# Side-chain changes in a minibinder against an IS150 InsJ-like protein

A glutamine sat amid leucines and isoleucines at the site examined here, a polar amide on a largely hydrophobic surface. It belonged to the target, the insertion element IS150 protein InsJ-like helix-turn-helix domain-containing protein. All structures and effects on binding were computed from models of the complex, not measured.

Target sequence: MKIVLDLDVRIKEGILVLKTSSGRTLIFPKDHVVQKKIQMVTLAELSDMTIEEICELFNYRTRKSYYDIRRCVLQNNIEALLPKKTGPKNAPKRTPELEKRVIQLRLTTDKNMYQMTRILNQEGFPVKSRLVAQILNNYGISKKKSLQKK

Starting minibinder, 63 residues: MSKFQKFLSRLVEKYGVSPEEAFFLIAAVMNPRMGFKVDLELLDNEEKYREIIEEIKKFLEEQ

The predicted pose of the binder on its target:
């Protein structure tokens, strides 16, 4: 038996908003690509929406796209959920550990790339803001650059 | 009925939370870090939700 959730779910210009009748709200901005994929799976697994309705809402052409994302979410495979626009830049300081931390900071905070660079240096990653910006751009989670590059 | 829907029902019954509240708690754990606004009332009840959150984490690890 499906549980019926009293949720108003909308996507407008890439911004996902979920509201209850009690006024509780979840908002996922345009650049929160991974979070929206995770939320899509959560919604599909817990609500009475069909996979066709889910795909239409999140603008996926095929059910296969949904099930591929579902598999990644349930396997906690965050790397596979990242948008890929270019390959990683080959730099000695660009380690997998750095990339994970940059992505984590973008996905979990509102810090800009300069604030992220400061945090990363405090954590022992000797990087400059240019490399941080490159990583964000390579994964399509730059706040400003993604609007101009697709 | 999916395993997720059964689990949601179990949380509602065991802890007396609404289905929407359980949904938001599951959603918060499904995201590896809070990238969404969480209702401030949920944050104010951190101890109450800690046990529920740990149960959700255990459930997701088993999937």
């Amino acid at each position: 038996m499906k549980i019926v959730l009293d949720l108003d779910v909308r996507i407008k210009e890439g911004i996902l908003v979920l509201k209850t009748s009690s006024g509780r709200t979840l908002i996922f901005p345009k650049d929160h690509v991974v979070q929206k994929k995770i939320q899509m799976v959560t919604l599909a697994e817990l609500s009475d929406m069909t996979i066709e309705e889910i795909c239409e809402l999140f603008n996926y052409r095929t059910r296969k796209s949904y099930y591929d994302i579902r598999r990644c979410v349930l396997q906690n495979n965050i790397e596979a959920l990242l948008p890929k626009k270019t390959g990683p830049k080959n730099a000695p300081k660009r380690t997998p550990e750095l990339e994970k931390r940059v992505i984590q900071l973008r996905l979990t905070t509102d810090k800009n790339m300069y604030q992220m660079t400061r945090i990363l240096n405090q954590e022992g990653f000797p990087v400059k803001s240019r490399l941080v910006a490159q990583i964000l751009n390579n994964y399509g989670i730059s706040k400003k650059k993604s609007l101009q590059k697709k | 009925m999916s395993k997720f829907q059964k689990f949601l029902s179990r949380l509602v019954e065991k802890y007396g939370v609404s289905p929407e509240e359980a949904f938001f708690l599951i959603a918060a754990v499904m995201n590896p870090r809070m990238g969404f606004k969480v209702d401030l009332e949920l944050l104010d009840n951190e101890e109450k939700y800690r046990e529920i959150i740990e149960e959700i984490k255990k459930f997701l690890e088993e999937q």

The binder's first helix placed Phe4 and Leu8 against target Leu46, while its second set Phe23 among several target leucines. Each trial was compared with the baseline, the best design up to that point.

## The two helices and their flanking residues

Trial 1 combined F4R with E21L and ranked far lower. Binder Phe4 had lain against target Glu45, Leu46 and Leu74, while binder Glu21 only grazed target Arg24. The variant could not be placed reliably, but a charge beside two leucines was a plausible liability.

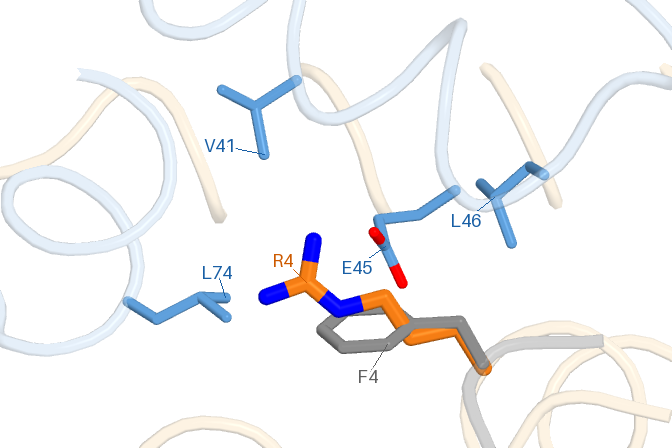
F4R overlaid on the earlier pose, with the old side chain gray, the new one orange and target Glu45, Leu46 and Leu74 blue. Dashes in these pictures mark polar contacts in a single prediction; some don't hold up in repeat predictions, and the text doesn't count them.

In trial 2, F24L and D44E left predicted binding about the same and were not kept. Binder Leu24 retained the ring's contacts with target Arg24 and Leu26 and also met Thr20, suggesting that aromaticity was dispensable here. Binder position 44 made no lasting contact, and binder Asn31 gained a hydrogen bond to target Gln39.

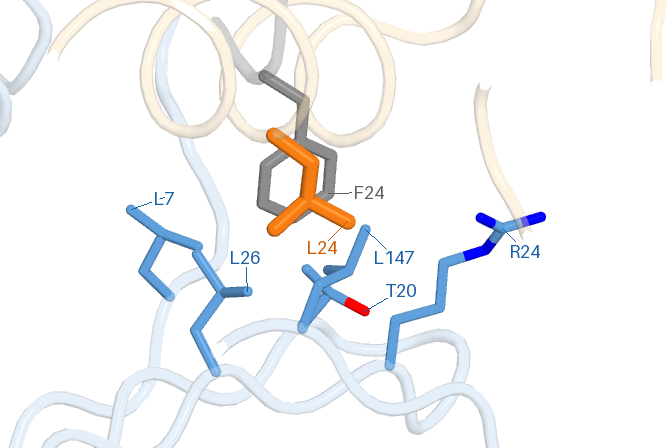
F24L beside target Thr20, Arg24 and Leu26.

F23L with M30I, in trial 3, gave a large predicted loss. Binder Phe23 had nestled among target Leu5, Leu7, Leu18, Thr42, Leu43 and Leu46, and binder Met30 against target Ile38. No dependable complex emerged; leucine may have been too small for the pocket.

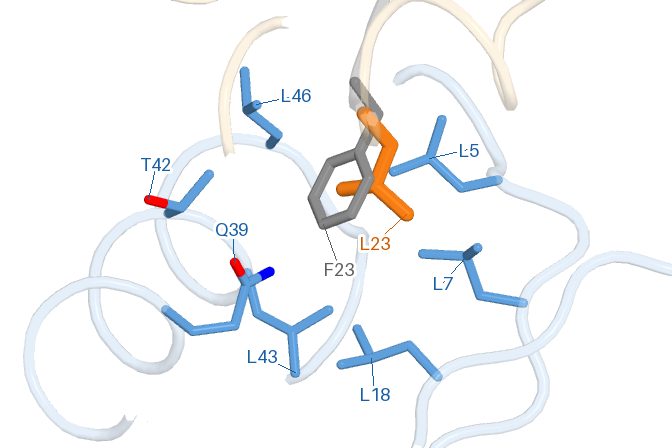
F23L overlaid on the earlier pose among target Leu5, Leu7, Leu18 and Leu43.

Trial 4 introduced P19Y and M30R and was predicted to bind far worse, with an uncertain pose. Binder Pro19 and Met30 had contacted target Ile3 and Ile38, respectively. Either bulk at the start of the second helix or charge against an isoleucine could have been responsible.

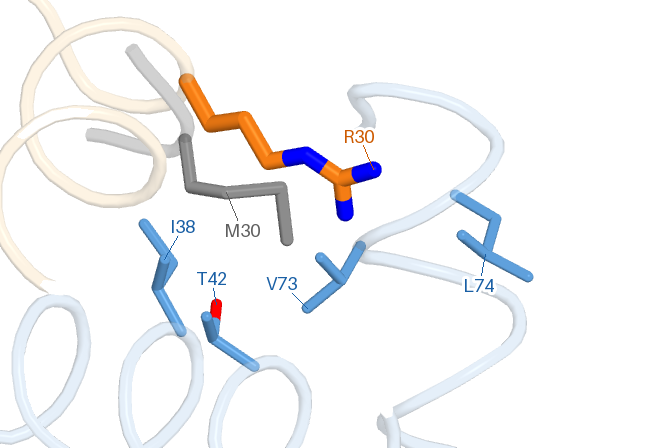
M30R near target Ile38, Thr42 and Val73.

The S9V and F24Q variant of trial 5 ranked far lower. Binder Ser9 had touched target Ile3, and binder Phe24 had covered target Arg24 and Leu26. The new contacts were unresolved, although polar glutamine probably suited that surface less than phenylalanine or leucine.

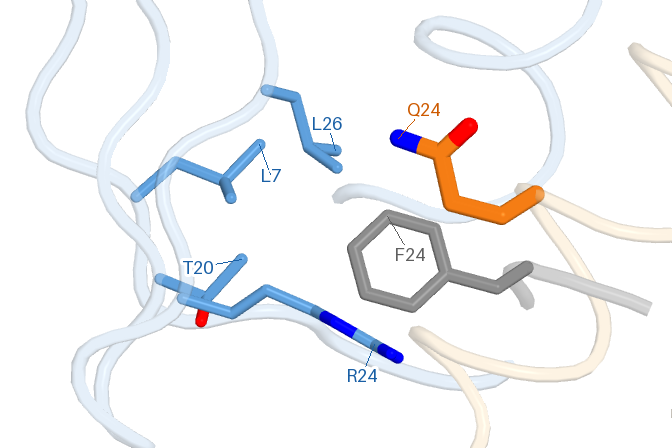
F24Q with target Leu7, Thr20, Arg24 and Leu26.

Trial 6, F23A with M30A, produced a large predicted loss and no trustworthy pose. Shortening both side chains to methyl groups presumably emptied the target's leucine pocket and withdrew packing from its Ile38.

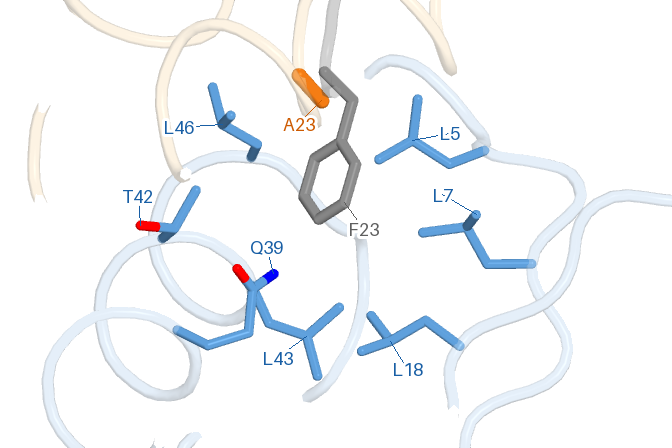
F23A overlaid on the earlier pose near target Leu18, Thr42, Leu43 and Leu46.

With L8I and L42W, trial 7 ranked far lower. Binder Leu8 had bridged target Ile3 and Leu46, whereas binder Leu42 only brushed target Arg24. Branching near the helix backbone or a bulky ring in the loop might have spoiled the fit, but the model was too uncertain to tell.

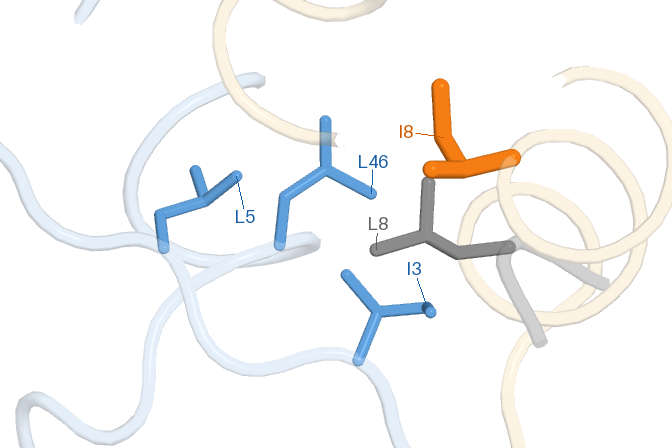
L8I beside target Ile3, Leu5 and Leu46.

Trial 8 paired E20I with R33V and was predicted to bind far worse, without a reliable placement. Binder Glu20 had touched target Thr20 and hydrogen-bonded to the backbone of target Asp6, a bond that an isoleucine side chain cannot form. Binder Arg33 had lacked a consistent partner.

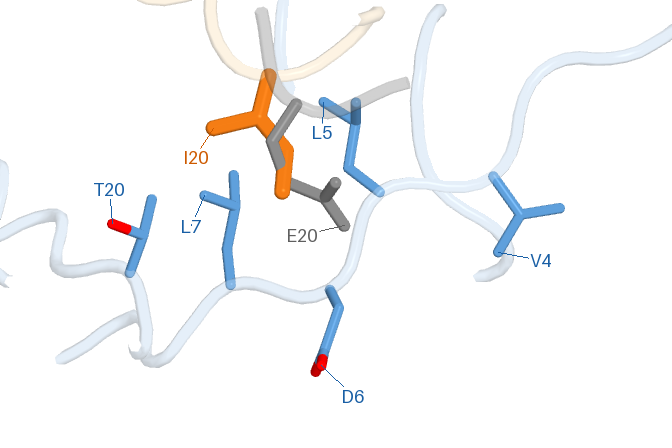
E20I near target Asp6 and Thr20.

In trial 9, S9K and N31H brought a predicted gain and entered the baseline. Binder Lys9 touched target Ile3, as serine had. Where binder Asn31 had met only target Gln35, histidine also reached target Phe28 and Ile38 and hydrogen-bonded to Gln39. Its flat, polar ring seemed well suited to this mixed surface, although neither mutation was tested alone.

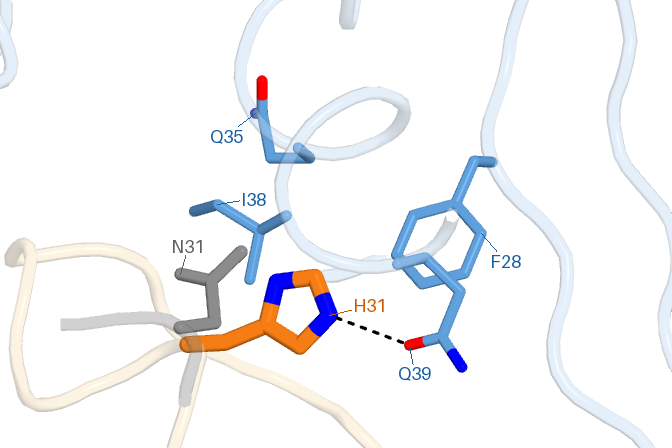
N31H among target Phe28, Gln35, Ile38 and Gln39.

## The second helix and the adjoining strand and loops

R33K and E41Y, in trial 10, ranked far lower and left the pose in doubt. In the new baseline, binder Arg33 had hydrogen-bonded to the backbone of target Leu74 and rested on Asn76, while binder Glu41 skimmed target Arg24. Lysine may have lacked the reach and bonding geometry of arginine.

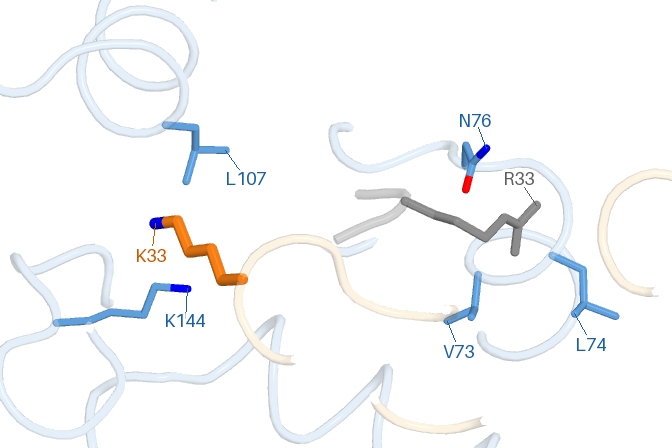
R33K overlaid on the earlier pose near target Val73, Leu74 and Asn76.

Trial 11 made V38F and L42V, at a large predicted loss. Binder Phe38 settled on target Leu26, which valine had scarcely reached, but the shorter binder Val42 nearly let go of target Arg24. Packing against target Asn76 and Ile78 also disappeared, so the losses may have outweighed the added contact.

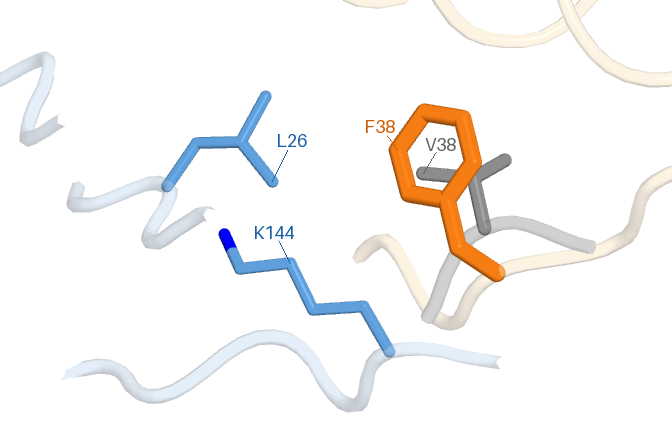
V38F near target Leu26 and Lys144, with the old binder overlaid on the new pose.

Trial 12 combined F24L with A27S and ranked higher, so both were carried forward. Binder Leu24 kept target Thr20, Arg24 and Leu26 but gave up Leu7. Binder Ser27 hydrogen-bonded to target Gln39, which alanine had only grazed, and the backbone of binder Gly35 gained a bond to target Arg106. Because the earlier pairing of F24L was neutral, the hydroxyl was the likelier contributor, though the backgrounds differed.

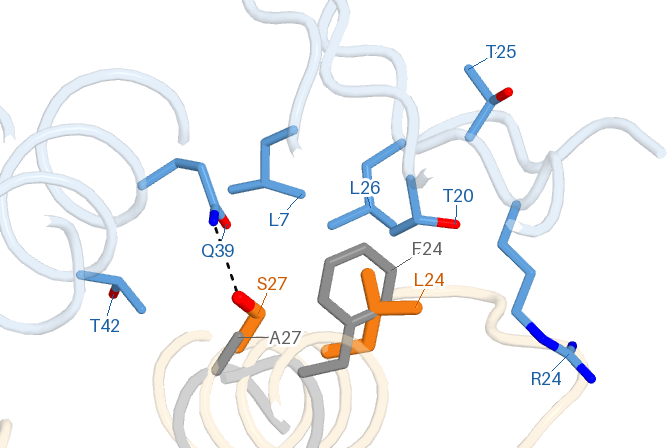
F24L and A27S with target Thr20, Arg24, Leu26 and Gln39.

E20S and H31N were predicted to bind far worse in trial 13. Binder Ser20 still touched target Thr20 but lost Asp6, probably for lack of length. Binder Asn31 bonded to the backbone of target Gln35 while surrendering Phe28 and Gln39, so either mutation could have been costly.

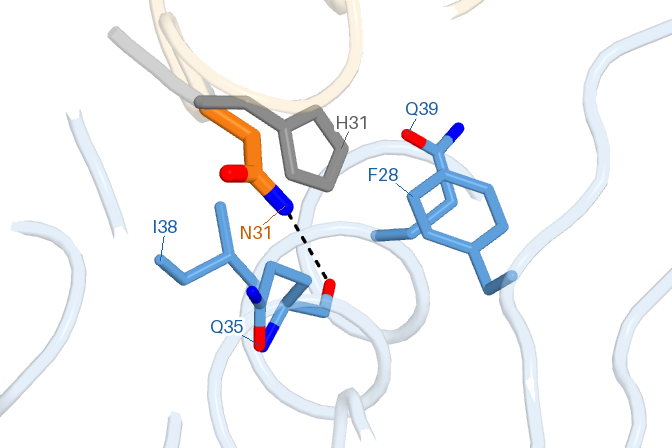
H31N beside target Phe28, Gln35, Ile38 and Gln39.

Trial 14, carrying M30I and F36W, ranked far lower. Binder Ile30 engaged target Ile38 more fully than methionine had, and binder Trp36 added target Ile78 to phenylalanine's partners. However, hydrogen bonds to target Asn76 and Arg106 vanished, suggesting that the new shapes displaced their neighbours.

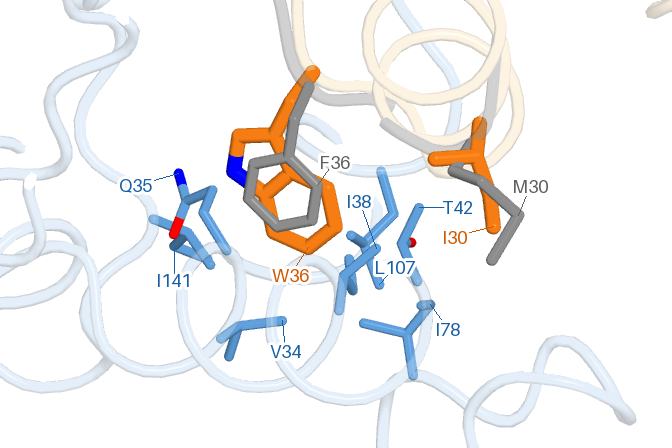
F36W and M30I near target Val34, Ile38, Ile78 and Ile141.

## The helical face and its edges

In trial 15, K9V and E20N gave a large predicted loss. Binder Val9 touched target Met1 as well as Ile3, and binder Asn20 kept the bond to target Asp6 but not the packing. Backbone bonds from binder Gly35 and Lys37 were also lost. The modest local changes did not readily explain the size of the drop.

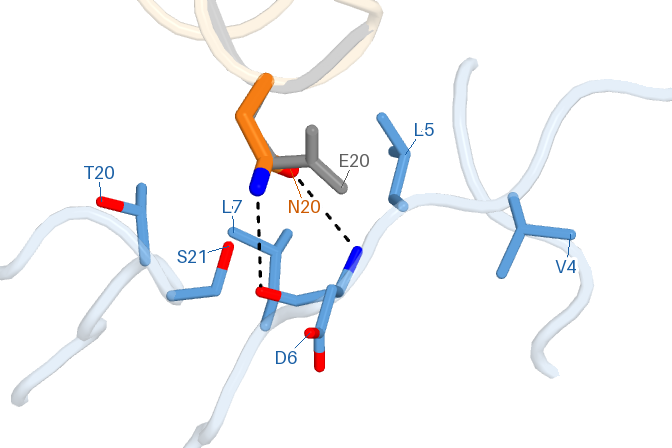
E20N with target Asp6, Thr20 and Ser21.

Trial 16 joined P19A to H31Q and was predicted to bind worse. Binder Ala19 hardly reached target Ile3, on which proline had rested. Binder Gln31, like asparagine, bonded to the backbone of target Gln35 and lost Phe28 and Gln39, suggesting that an amide was an incomplete substitute for histidine's ring.

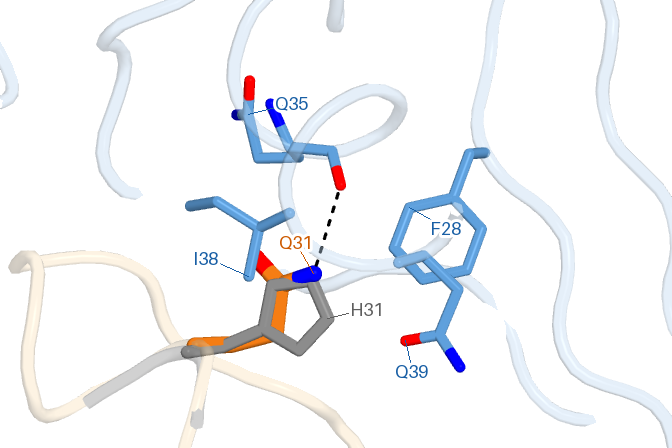
H31Q among target Phe28, Gln35, Ile38 and Gln39.

F4L with F23Y ranked far lower in trial 17. The smaller binder Leu4 lost target Leu74. Binder Tyr23 kept the pocket contacts and added a hydrogen bond to target Gln39, but binder His31 no longer packed against that residue. Burying a hydroxyl may have cost more than the bond returned, although its effect was not isolated.

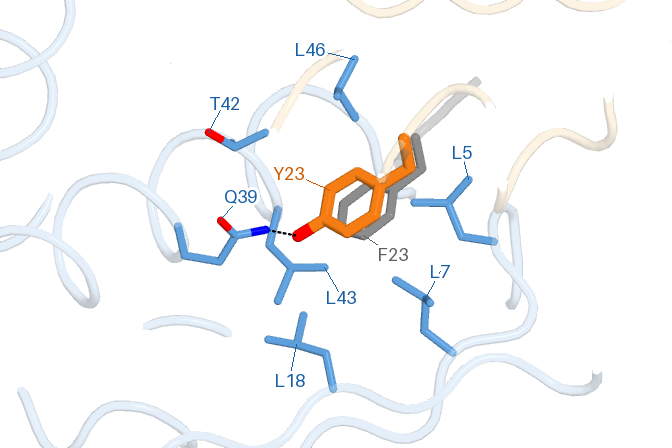
F23Y with target Leu18, Gln39, Thr42 and Leu43.

Trial 18 introduced L8W and M34V, for a predicted loss. Binder Trp8 added target Val4 and Leu5 to leucine's contacts. Binder Val34, however, abandoned target Ile38, Val73, Asn76 and Ile78, a patch that probably needed methionine's long, flexible side chain.

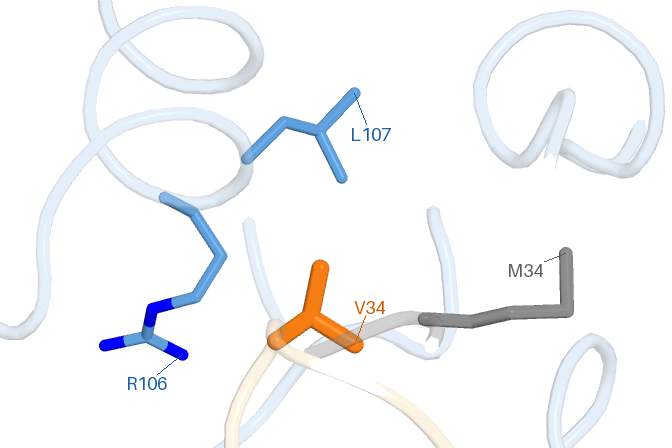
M34V near target Arg106 and Leu107, with the old binder overlaid on the new pose.

F23W and E41F, in trial 19, were predicted to bind far worse. The pose shifted, and binder Trp23 hydrogen-bonded to target Gln39 and Thr42 but left Leu7 and Leu43, as though too large for the pocket. Binder Phe41 lost both glutamate's salt bridge with target Arg24 and its backbone bond to target Gln148.

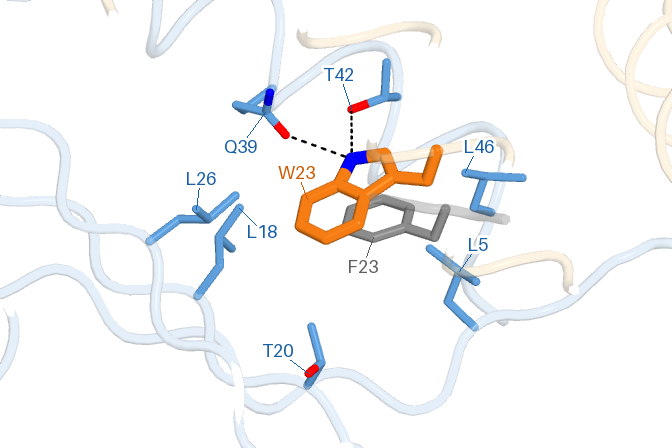
F23W among target Leu5, Leu18, Gln39 and Thr42.

## The whole interface

The best design came from trial 12. It carried S9K, F24L, A27S and N31H and ranked far higher than the start, with a confidently predicted interface.

Final sequence: MSKFQKFLKRLVEKYGVSPEEAFLLISAVMHPRMGFKVDLELLDNEEKYREIIEEIKKFLEEQ

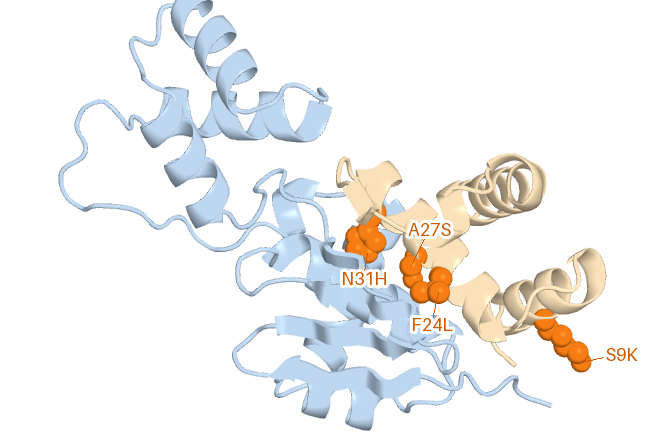
The final complex, with the target pale blue, the binder pale orange and the mutated side chains as orange spheres.

The predictions favored a hydrophobic core, with binder Phe23 in the target's leucine pocket, Phe4 and Leu8 around target Leu46, and a nonpolar residue at binder position 24, where leucine sufficed. Beside this core, they favored a small hydroxyl at binder position 27 and histidine at 31, both bonded to target Gln39. Binder Met34 and Phe36 covered the patch around target Ile38, while binder Glu20, Arg33 and Glu41 made polar contacts at the edges.

Designs ranked lower when they resized binder Phe23, shortened Glu20 or Met34, replaced His31 with an amide, or set polar groups against hydrophobic patches. Because mutations came in pairs, these preferences remained inferences. Added bulk often made new contacts without a predicted gain, so the predictions favored preserving the core's fit while supplying partners for the target glutamine beside it.